# Side-chain changes in a nanobody against a cupin type-2 domain-containing protein

Target, a cupin type-2 domain-containing protein: MAIPHVTPGQAIDIRPSADDPDGARTVALFKSRDLEVMRLVLTAGKALPPHKVAHEITIQCISGALAVTTDAGRHQLQAGQLLYLDREAVHDVLALEDAMALVTVVLP

Starting nanobody (numbered sequentially along the chain): QVQLVETGGGLVQPGGSLRLSCTASGFTIRNYAMTWYRQAPGKQRELVAVIAKDPSKTNYTDSVRGRFTISRDNTKNMVYLQMNSLKPEDTAVYYCNVHTTNSWGQGTQVTVSS

Co-folded model of the target and the binder:
């Protein structure tokens, strides 16, 4: 499900809410002309398969820990850390702990 | 330089047990989640177990849950995999990993055969 655009300057709460009947899930938070931002939620042991994104992205670990694997190397991204991937980088993601991350995609 | 050295593999009969050790050098494991993987002949490497920085937080692939136990000793800079009730399908080379380097160690061979 796509989330509608957020008004510029409007704060978004990225935390799971007590009122969310399905608990925390991966969702798109907003998409603007130049940016798409999503909240990624993975339980420990879950992986996203290797894939490629045409654009530069950042992955900011908010809680838990993620293993991010690219052709250039492997990185354990922990809460409070951010990783930047260049255009066309093939990467996969594995949750090493129950994890939440903020993923920002720079659009053309 | 980050190094992880796996030991403790061997030949064991079905139903037997082995304890694998992973010795880390060049960094302290205290601040990292640690993992065990395995690779059977002709198969891709697969995740077996994960232990968080908090040693009480662990996870396992379904095929080993209840039989394998991952643990860590941060003061000795070591990670362990206790493998009980071993089956022929557990036959593989076992690797530990920290996901901060792009290389794998030599691994340790576990062979479960009568």
């Amino acid at each position: 499900m796509a989330i509608p655009h957020v008004t510029p300057g409007q704060a978004i709460d990225i935390r799971p809410s007590a009122d969310d009947p399905d608990g925390a899930r991966t969702v798109a938070l907003f998409k603007s002309r130049d940016l798409e931002v999503m909240r990624l939620v993975l339980t420990a042991g879950k992986a996203l398969p290797p894939h490629k994104v045409a654009h530069e992205i950042t992955i900011q670990c908010i809680s838990g820990a993620l293993a991010v694997t690219t052709d250039a190397g492997r990185h354990q991204l922990q809460a409070g850390q951010l990783l930047y991937l260049d255009r066309e980088a093939v990467h996969d993601v594995l949750a090493l702990e129950d994890a939440m991350a903020l993923v920002t995609v720079v659009l053309p | 330089q980050v190094q992880l050295v796996e030991t403790g593999g061997g030949l064991v009969q079905p139903g037997g047990s082995l304890r694998l050790s992973c010795t880390a050098s060049g960094f302290t494991i205290r601040n990292y989640a640690m993992t065990w993987y395995r690779q059977a002949p002709g198969k891709q490497r697969e995740l077996v177990a994960v232990i968080a920085k908090d040693p009480s937080k662990t996870n396992y692939t379904d095929s080993v849950r209840g039989r394998f136990t991952i643990s860590r000793d941060n003061t000795k800079n070591m990670v362990y995999l206790q493998m009980n009730s071993l089956k022929p399908e557990d036959t593989a080379v076992y690797y530990c990993n920290v996901h901060t380097t792009n290389s794998w160690g030599q691994g340790t061979q576990v062979t479960v055969s009568s």

All structures and binding outcomes were predicted from models of the complex, not measured.

## 1. Y32V and T100R

The binder's Tyr32, in CDR1, rested against target Gln76, while Thr100, in CDR3, only grazed target Arg74 and Gln76. This candidate was predicted to bind far worse than the starting design. It could not be placed reliably on the target. Valine may have been too short to replace the ring, or the new arginine may have been repelled by Arg74.

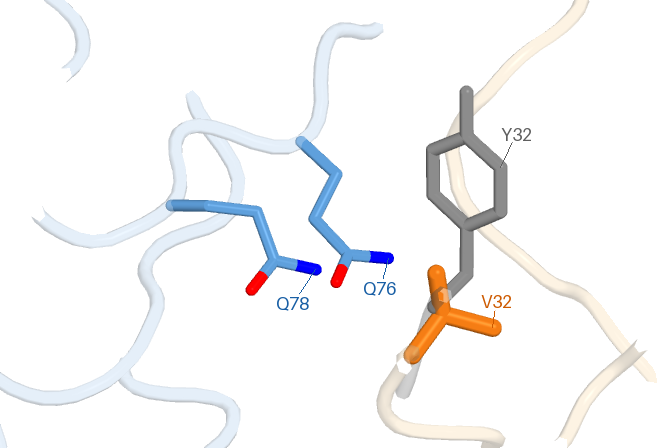
Y32V beside target Gln76 and Gln78, with the old side chain in gray, the new one in orange and target residues in blue. Dashes in these pictures mark polar contacts in a single prediction; the discussion ignores those that don't recur across predictions.

## 2. V98N, T100Q and T101G

In CDR3, the backbones of Val98 and Thr101 hydrogen-bonded to target Gln76 and Arg74, respectively, and Thr100 made little contact. The predicted verdict was an improved binder, which became the incumbent.

Asn98 kept the bond to Gln76. Gln100 lay against target His75 and bonded to the Gln76 backbone, Gly101 added a backbone-to-backbone bond with Arg74, and the binder's Asn97 also bonded to Arg74. A longer polar side chain and a flexible glycine plausibly fitted CDR3 more closely to this target strand.

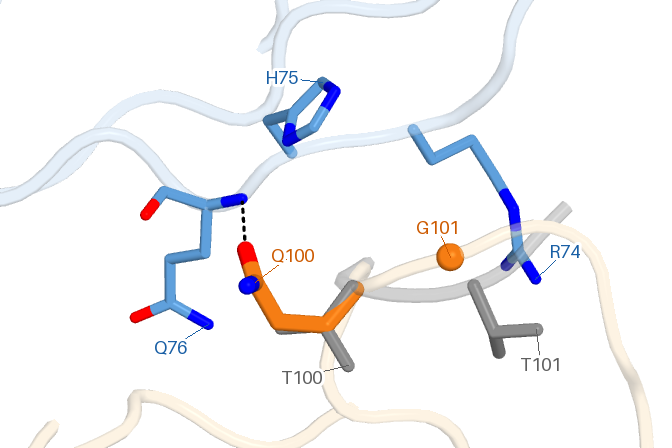
T100Q and T101G with target Arg74, His75 and Gln76.

## 3. Y32L and V50L

Tyr32 leaned on target Gln76, and Val50, in CDR2, on target Leu96. Predicted binding deteriorated relative to the incumbent. Leu50 reached target Ala44, Gly45 and Leu94 as well as Leu96, but Leu32 hardly met Gln76, and the backbone bonds from binder Asn31 and Ala33 to target Gln78 and Gln76 disappeared. Extra packing at CDR2 apparently did not compensate for loosening CDR1.

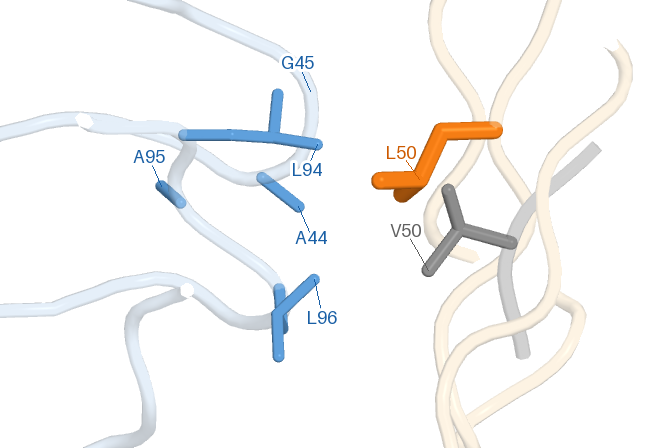
V50L with target Ala44, Gly45, Leu94, Ala95 and Leu96.

## 4. K53N and S103Q

Lys53, in CDR2, hydrogen-bonded to target Gln78 and held target Glu97 through a salt bridge and a backbone bond. The backbone of Ser103, in CDR3, bonded to target Arg74. The mutant was expected to bind less tightly than the incumbent. Both new residues merely brushed those partners. Asparagine lacks lysine's reach and charge, which probably contributed.

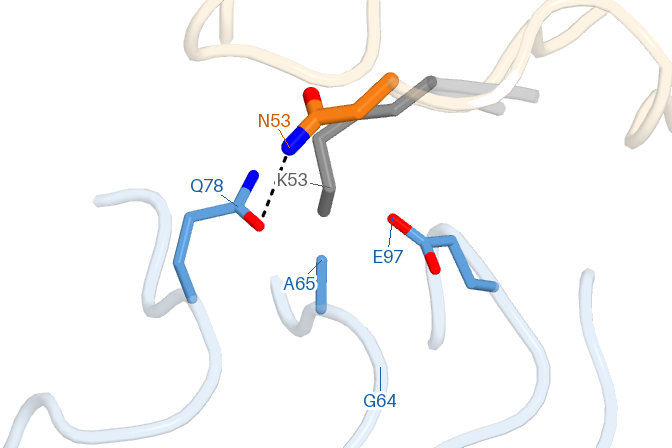
K53N with target Gly64, Ala65, Gln78 and Glu97.

## 5. Y32D, N97T and G101F

Tyr32 contacted target Gln76, while Asn97 and the Gly101 backbone bonded to target Arg74. Modelled affinity decreased relative to the incumbent. Thr97 kept its bond, but Asp32 and Phe101 found no lasting partner. The binder shifted, losing its CDR1 backbone bonds and the contact between Val50 and target Leu96. Removing one ring and adding another in place of glycine may have unseated both loops.

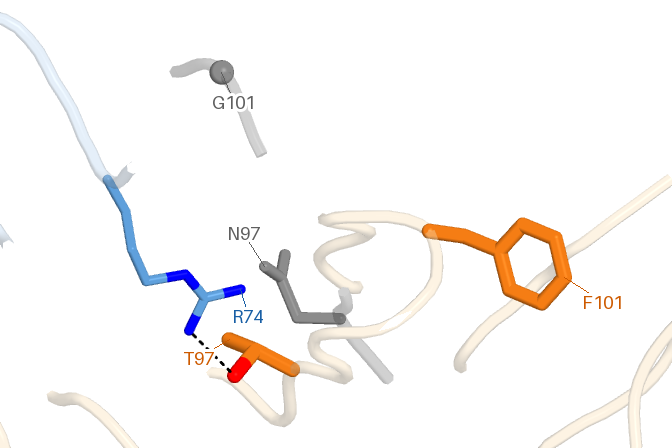
N97T and G101F with target Arg74.

## 6. Y32L and N97K

This candidate replaced the ring lying against target Gln76 and the asparagine bonded to target Arg74. The changes appeared to hurt predicted binding severely, and no dependable binding geometry emerged. Leucine at position 32 had accompanied a milder loss in candidate 3, so a lysine near the positively charged Arg74 may have added to the damage.

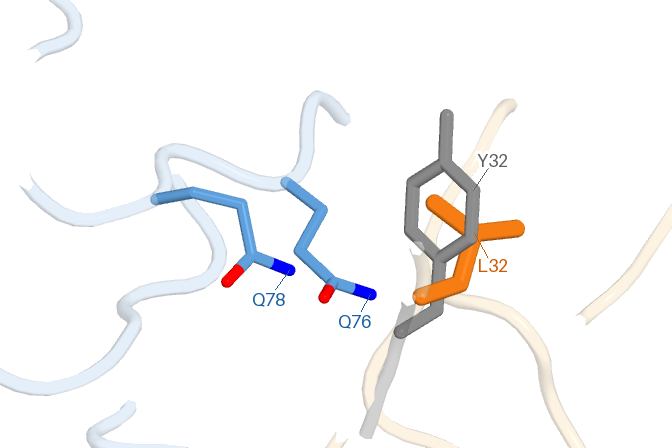
Y32L with target Gln76 and Gln78.

## 7. N31I, A33S and N102L

The backbones of Asn31 and Ala33 bonded to target Gln78 and Gln76, and Ala33 also touched target Leu96. Asn102, in CDR3, bonded to the backbone of target Ala72. The result was probably a much worse binder, whose position in the model was uncertain. Leucine cannot make the side-chain bond of Asn102, and serine may suit Leu96 poorly, but no contacts were available to test either explanation.

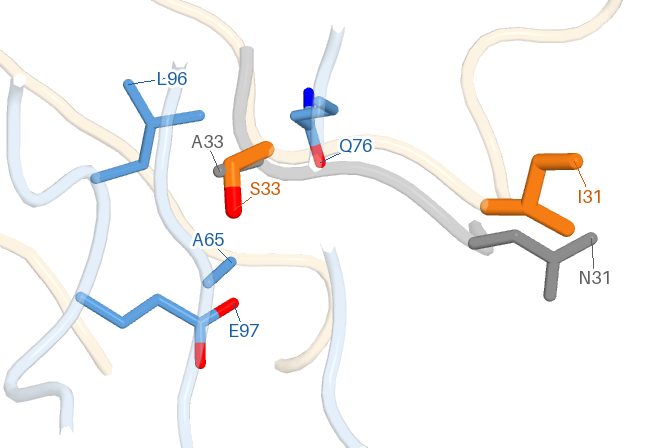
A33S and N31I with target Ala65, Gln76, Leu96 and Glu97.

## 8. K53E and H99I

Lys53 engaged target Gln78 and Glu97. His99, in CDR3, sat against target Ala67 and Leu96 and paired backbones with target His75 and Gln76. The prediction was an impaired binder. It docked differently, with Ile99 against target His51 and Glu53 skimming target Pro50. Like charges facing each other at Glu97, together with the loss of the histidine's fit, could have disfavored the original site.

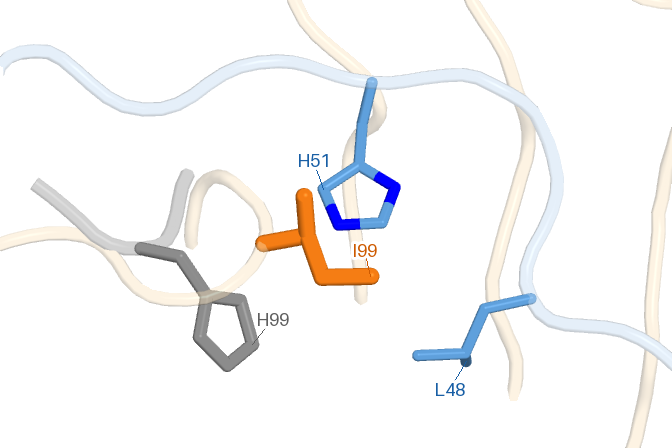
H99I with target Leu48 and His51, the old binder laid onto the new pose.

## 9. A33Y and H99E

Ala33 offered only a methyl group to target Leu96 and a backbone bond to target Gln76. His99 lay over target Ala67 and Leu96 and paired with the strand at His75 and Gln76. Predicted binding improved, and this candidate became the incumbent.

Tyr33 kept the backbone bond, spread across target Ala65, Gln76, Gln78, Leu96 and Glu97, and hydrogen-bonded to Glu97. Glu99 retained backbone pairing with Gln76 and formed a salt bridge with target Arg74, which also gained a bond from framework Tyr37. The salt bridge to Glu97 passed from the binder's Lys53 to Lys57. Broader coverage and charge pairing probably both helped, although their shares were not separated.

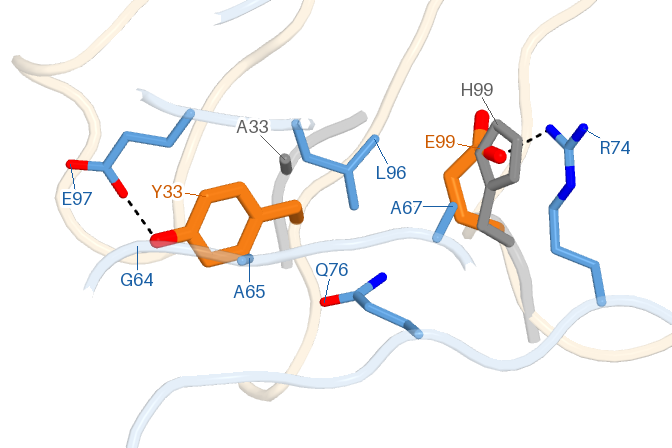
H99E and A33Y with target Gly64, Ala65, Ala67, Arg74, Gln76, Leu96 and Glu97.

## 10. Y32K and G101Y

Tyr32 rested on target Gln76, and Gly101 paired backbones with target Arg74. The mutant was expected to bind far less tightly than the incumbent. Tyr101 preserved the pairing, but Lys32 only grazed Gln76 and Gln78, and Gln100 lost its bond to the Gln76 backbone. A flexible lysine was probably a poor substitute for the ring, though these losses only partly explained so large a drop.

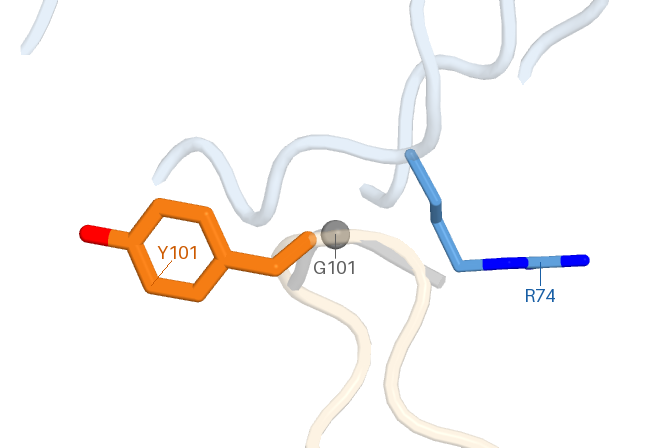
G101Y with target Arg74.

## 11. Y32S and G101T

The same positions, facing target Gln76 and Arg74, received small polar residues. Computed affinity fell sharply, and the complex could not be modelled with confidence. Threonine had occupied position 101 in the starting design, which docked well, so suspicion fell partly on the missing Tyr32 ring. The remodelled CDR3 may also have come to depend on glycine.

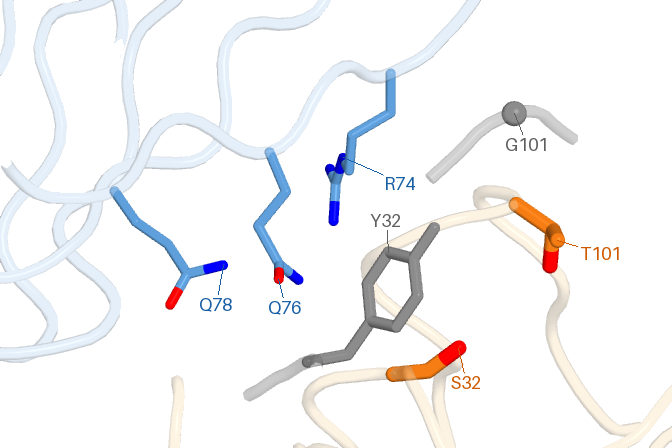
Y32S and G101T with target Arg74, Gln76 and Gln78.

## 12. Y33A, N98V and N102D

Tyr33 covered the patch around target Leu96 and Glu97, the Asn98 backbone bonded to target Gln76, and Asn102 had no consistent partner. The changes seemed highly damaging to predicted binding, leaving no credible docking arrangement. Two of them restored starting residues, and losing the broad tyrosine contact was a plausible cause, although a new charge at position 102 could also have mattered.

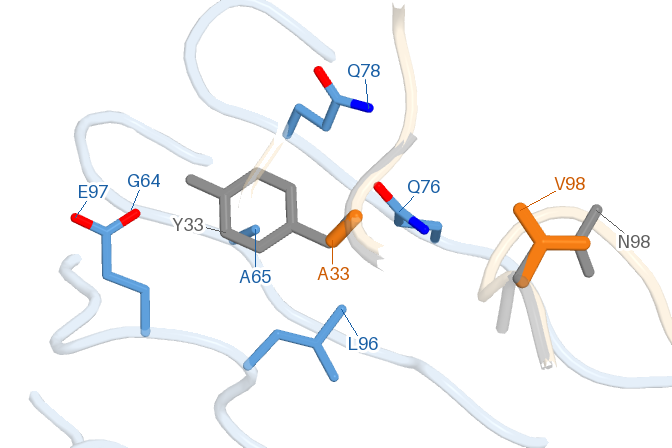
Y33A and N98V with target Gly64, Ala65, Gln76, Gln78, Leu96 and Glu97, the variant laid onto the earlier design's pose.

## 13. Y33H, N59D and Q100L

Tyr33 hydrogen-bonded to target Glu97 from its broad patch, Asn59 in CDR2 touched target Ala44, and Gln100 bonded to the target's Gln76 backbone. This was probably a far worse binder, and its placement remained unresolved. Histidine is shorter than tyrosine and leucine has no polar side-chain atoms, so two hydrogen bonds may have been lost together.

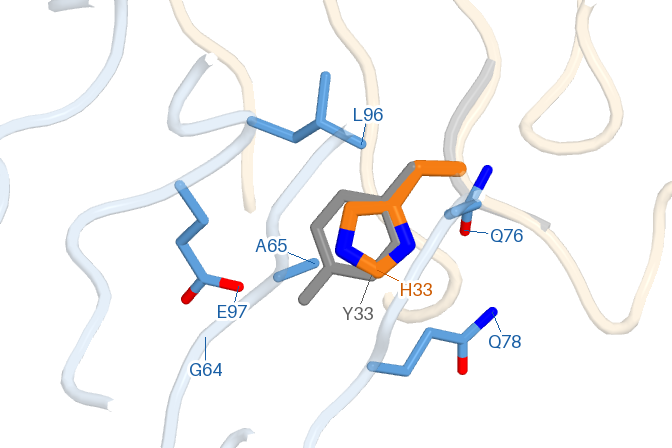
Y33H with target Gly64, Ala65, Gln76, Gln78, Leu96 and Glu97, the variant laid onto the earlier design's pose.

## 14. K57R, N59M and G101T

Lys57, in CDR2, formed a salt bridge with target Glu97, Asn59 touched target Ala44, and Gly101 paired backbones with target Arg74. The predicted verdict was a severely impaired binder. Arg57 and Met59 preserved their predecessors' contacts, whereas Thr101 lost the backbone pairing. This suggested that a branched residue no longer suited that part of CDR3, though the change was not tested alone.

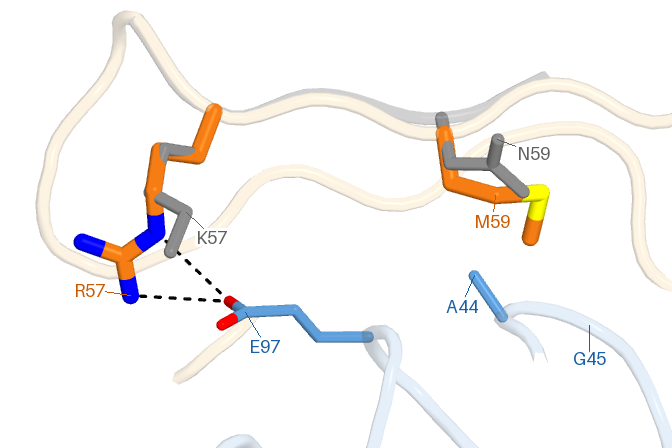
N59M and K57R with target Ala44, Gly45 and Glu97.

## 15. N59S and G101S

Serine replaced both the asparagine against target Ala44 and the glycine paired with target Arg74. Predicted binding deteriorated relative to the incumbent. Ser59 made only glancing contact with target Ala44 and Leu96, and Ser101 lost the backbone bond. Serine was perhaps too short at the first position and less accommodating than glycine at the second.

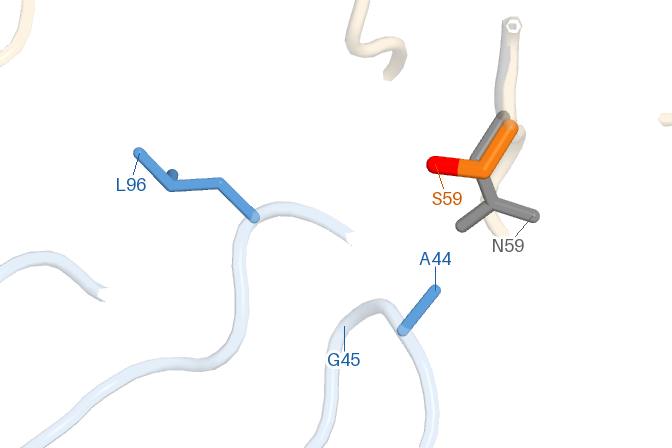
N59S with target Ala44, Gly45 and Leu96.

## 16. Y32V and N98K

Both original residues engaged target Gln76, Tyr32 by packing and Asn98 through its backbone. The mutant was expected to bind much more weakly than the incumbent, and it found no well-defined position on the target. As in candidate 1, valine at position 32 came with an added positive charge in CDR3, and either could have been responsible.

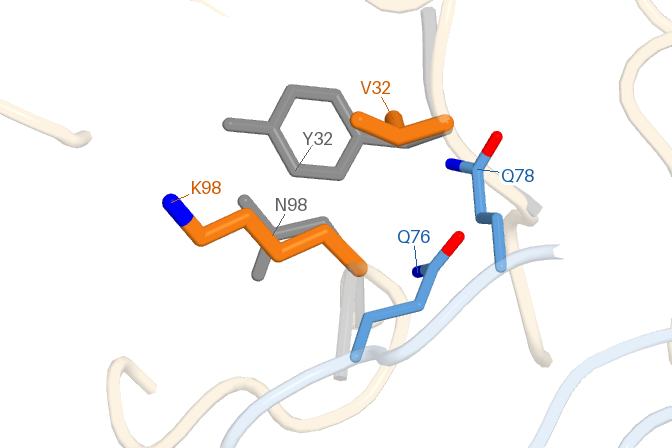
Y32V and N98K with target Gln76 and Gln78, the variant laid onto the earlier design's pose.

## 17. N59Y and S103N

Asn59 touched target Ala44, while Ser103 no longer made a persistent contact. Modelled affinity increased, and the candidate became the incumbent. Tyr59 lay across both Ala44 and Gly45, where the target's lack of bulky side chains likely let a flat ring approach closely. Asn103 stayed free of the target, but the binder's Glu99 and Trp104 gained packing against target Ala67 and Arg74, respectively, so an indirect contribution remained possible.

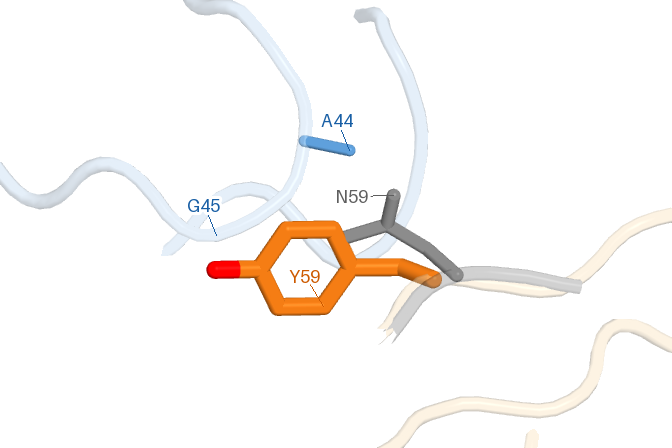
N59Y with target Ala44 and Gly45.

## 18. Y33I and N97Q

Tyr33 spanned target Ala65, Gln76, Gln78, Leu96 and Glu97, whereas the binder's Asn97 by then only brushed target Arg74. The changes appeared to hurt predicted binding greatly, and no trustworthy complex was obtained. Isoleucine has neither the flat ring nor the hydroxyl of tyrosine, making it the likelier cause.

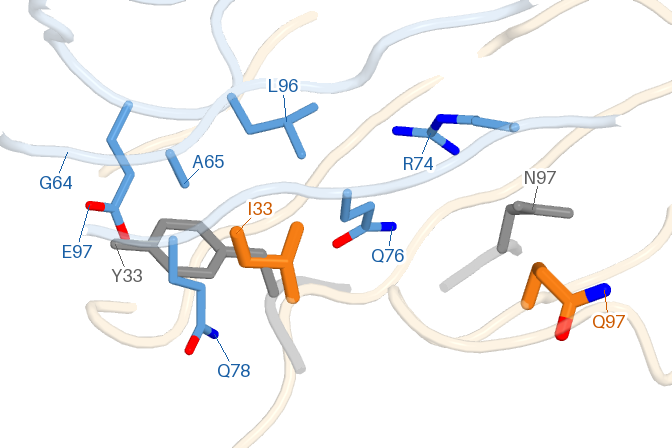
Y33I and N97Q with target Gly64, Ala65, Arg74, Gln76, Gln78, Leu96 and Glu97.

## Final design and the target's preferences

Candidate 17 was the best overall, carrying A33Y, N59Y, V98N, H99E, T100Q, T101G and S103N. It had a confidently modelled interface and was predicted to bind far better than the starting design.

Final sequence: QVQLVETGGGLVQPGGSLRLSCTASGFTIRNYYMTWYRQAPGKQRELVAVIAKDPSKTYYTDSVRGRFTISRDNTKNMVYLQMNSLKPEDTAVYYCNNEQGNNWGQGTQVTVSS

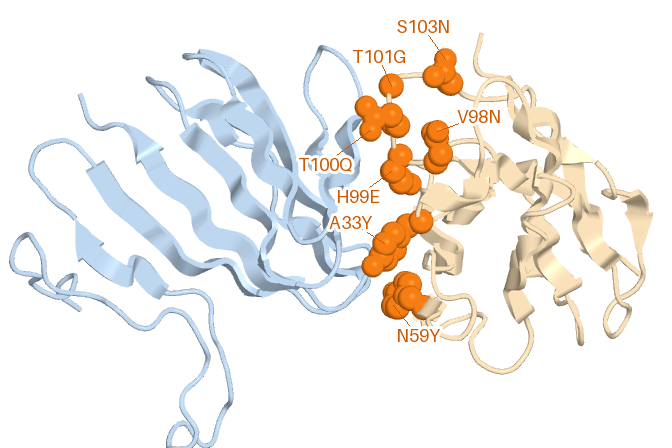
The final complex, with the target in pale blue, the binder in pale orange and side chains that differ from the start as orange spheres.

The predictions favored a CDR3 that followed the target strand from Arg74 to Gln76, with backbone bonds from Asn98, Glu99 and Gly101 and a side-chain bond from Gln100. They also favored complementary charges: glutamate at binder position 99 for target Arg74, and lysines at 53 and 57 near target Gln78 and Glu97. Tyrosines suited three surfaces, with Tyr32 on target Gln76, Tyr33 across the patch from Ala65 to Glu97, and Tyr59 over Ala44 and Gly45. The binder's Leu47 and Val50 supplied hydrophobic contact with target Leu94 and Leu96, while Tyr37 and Trp104 supported Arg74.

Every candidate that replaced Tyr32, Tyr33, Lys53 or Gly101, or added a positive charge to CDR3, was predicted to bind worse. These changes always came with others, so individual blame remained an inference. On balance, the predictions favored keeping the aromatic rings and the glycine, and avoiding positive charge near target Arg74 or negative charge facing target Glu97.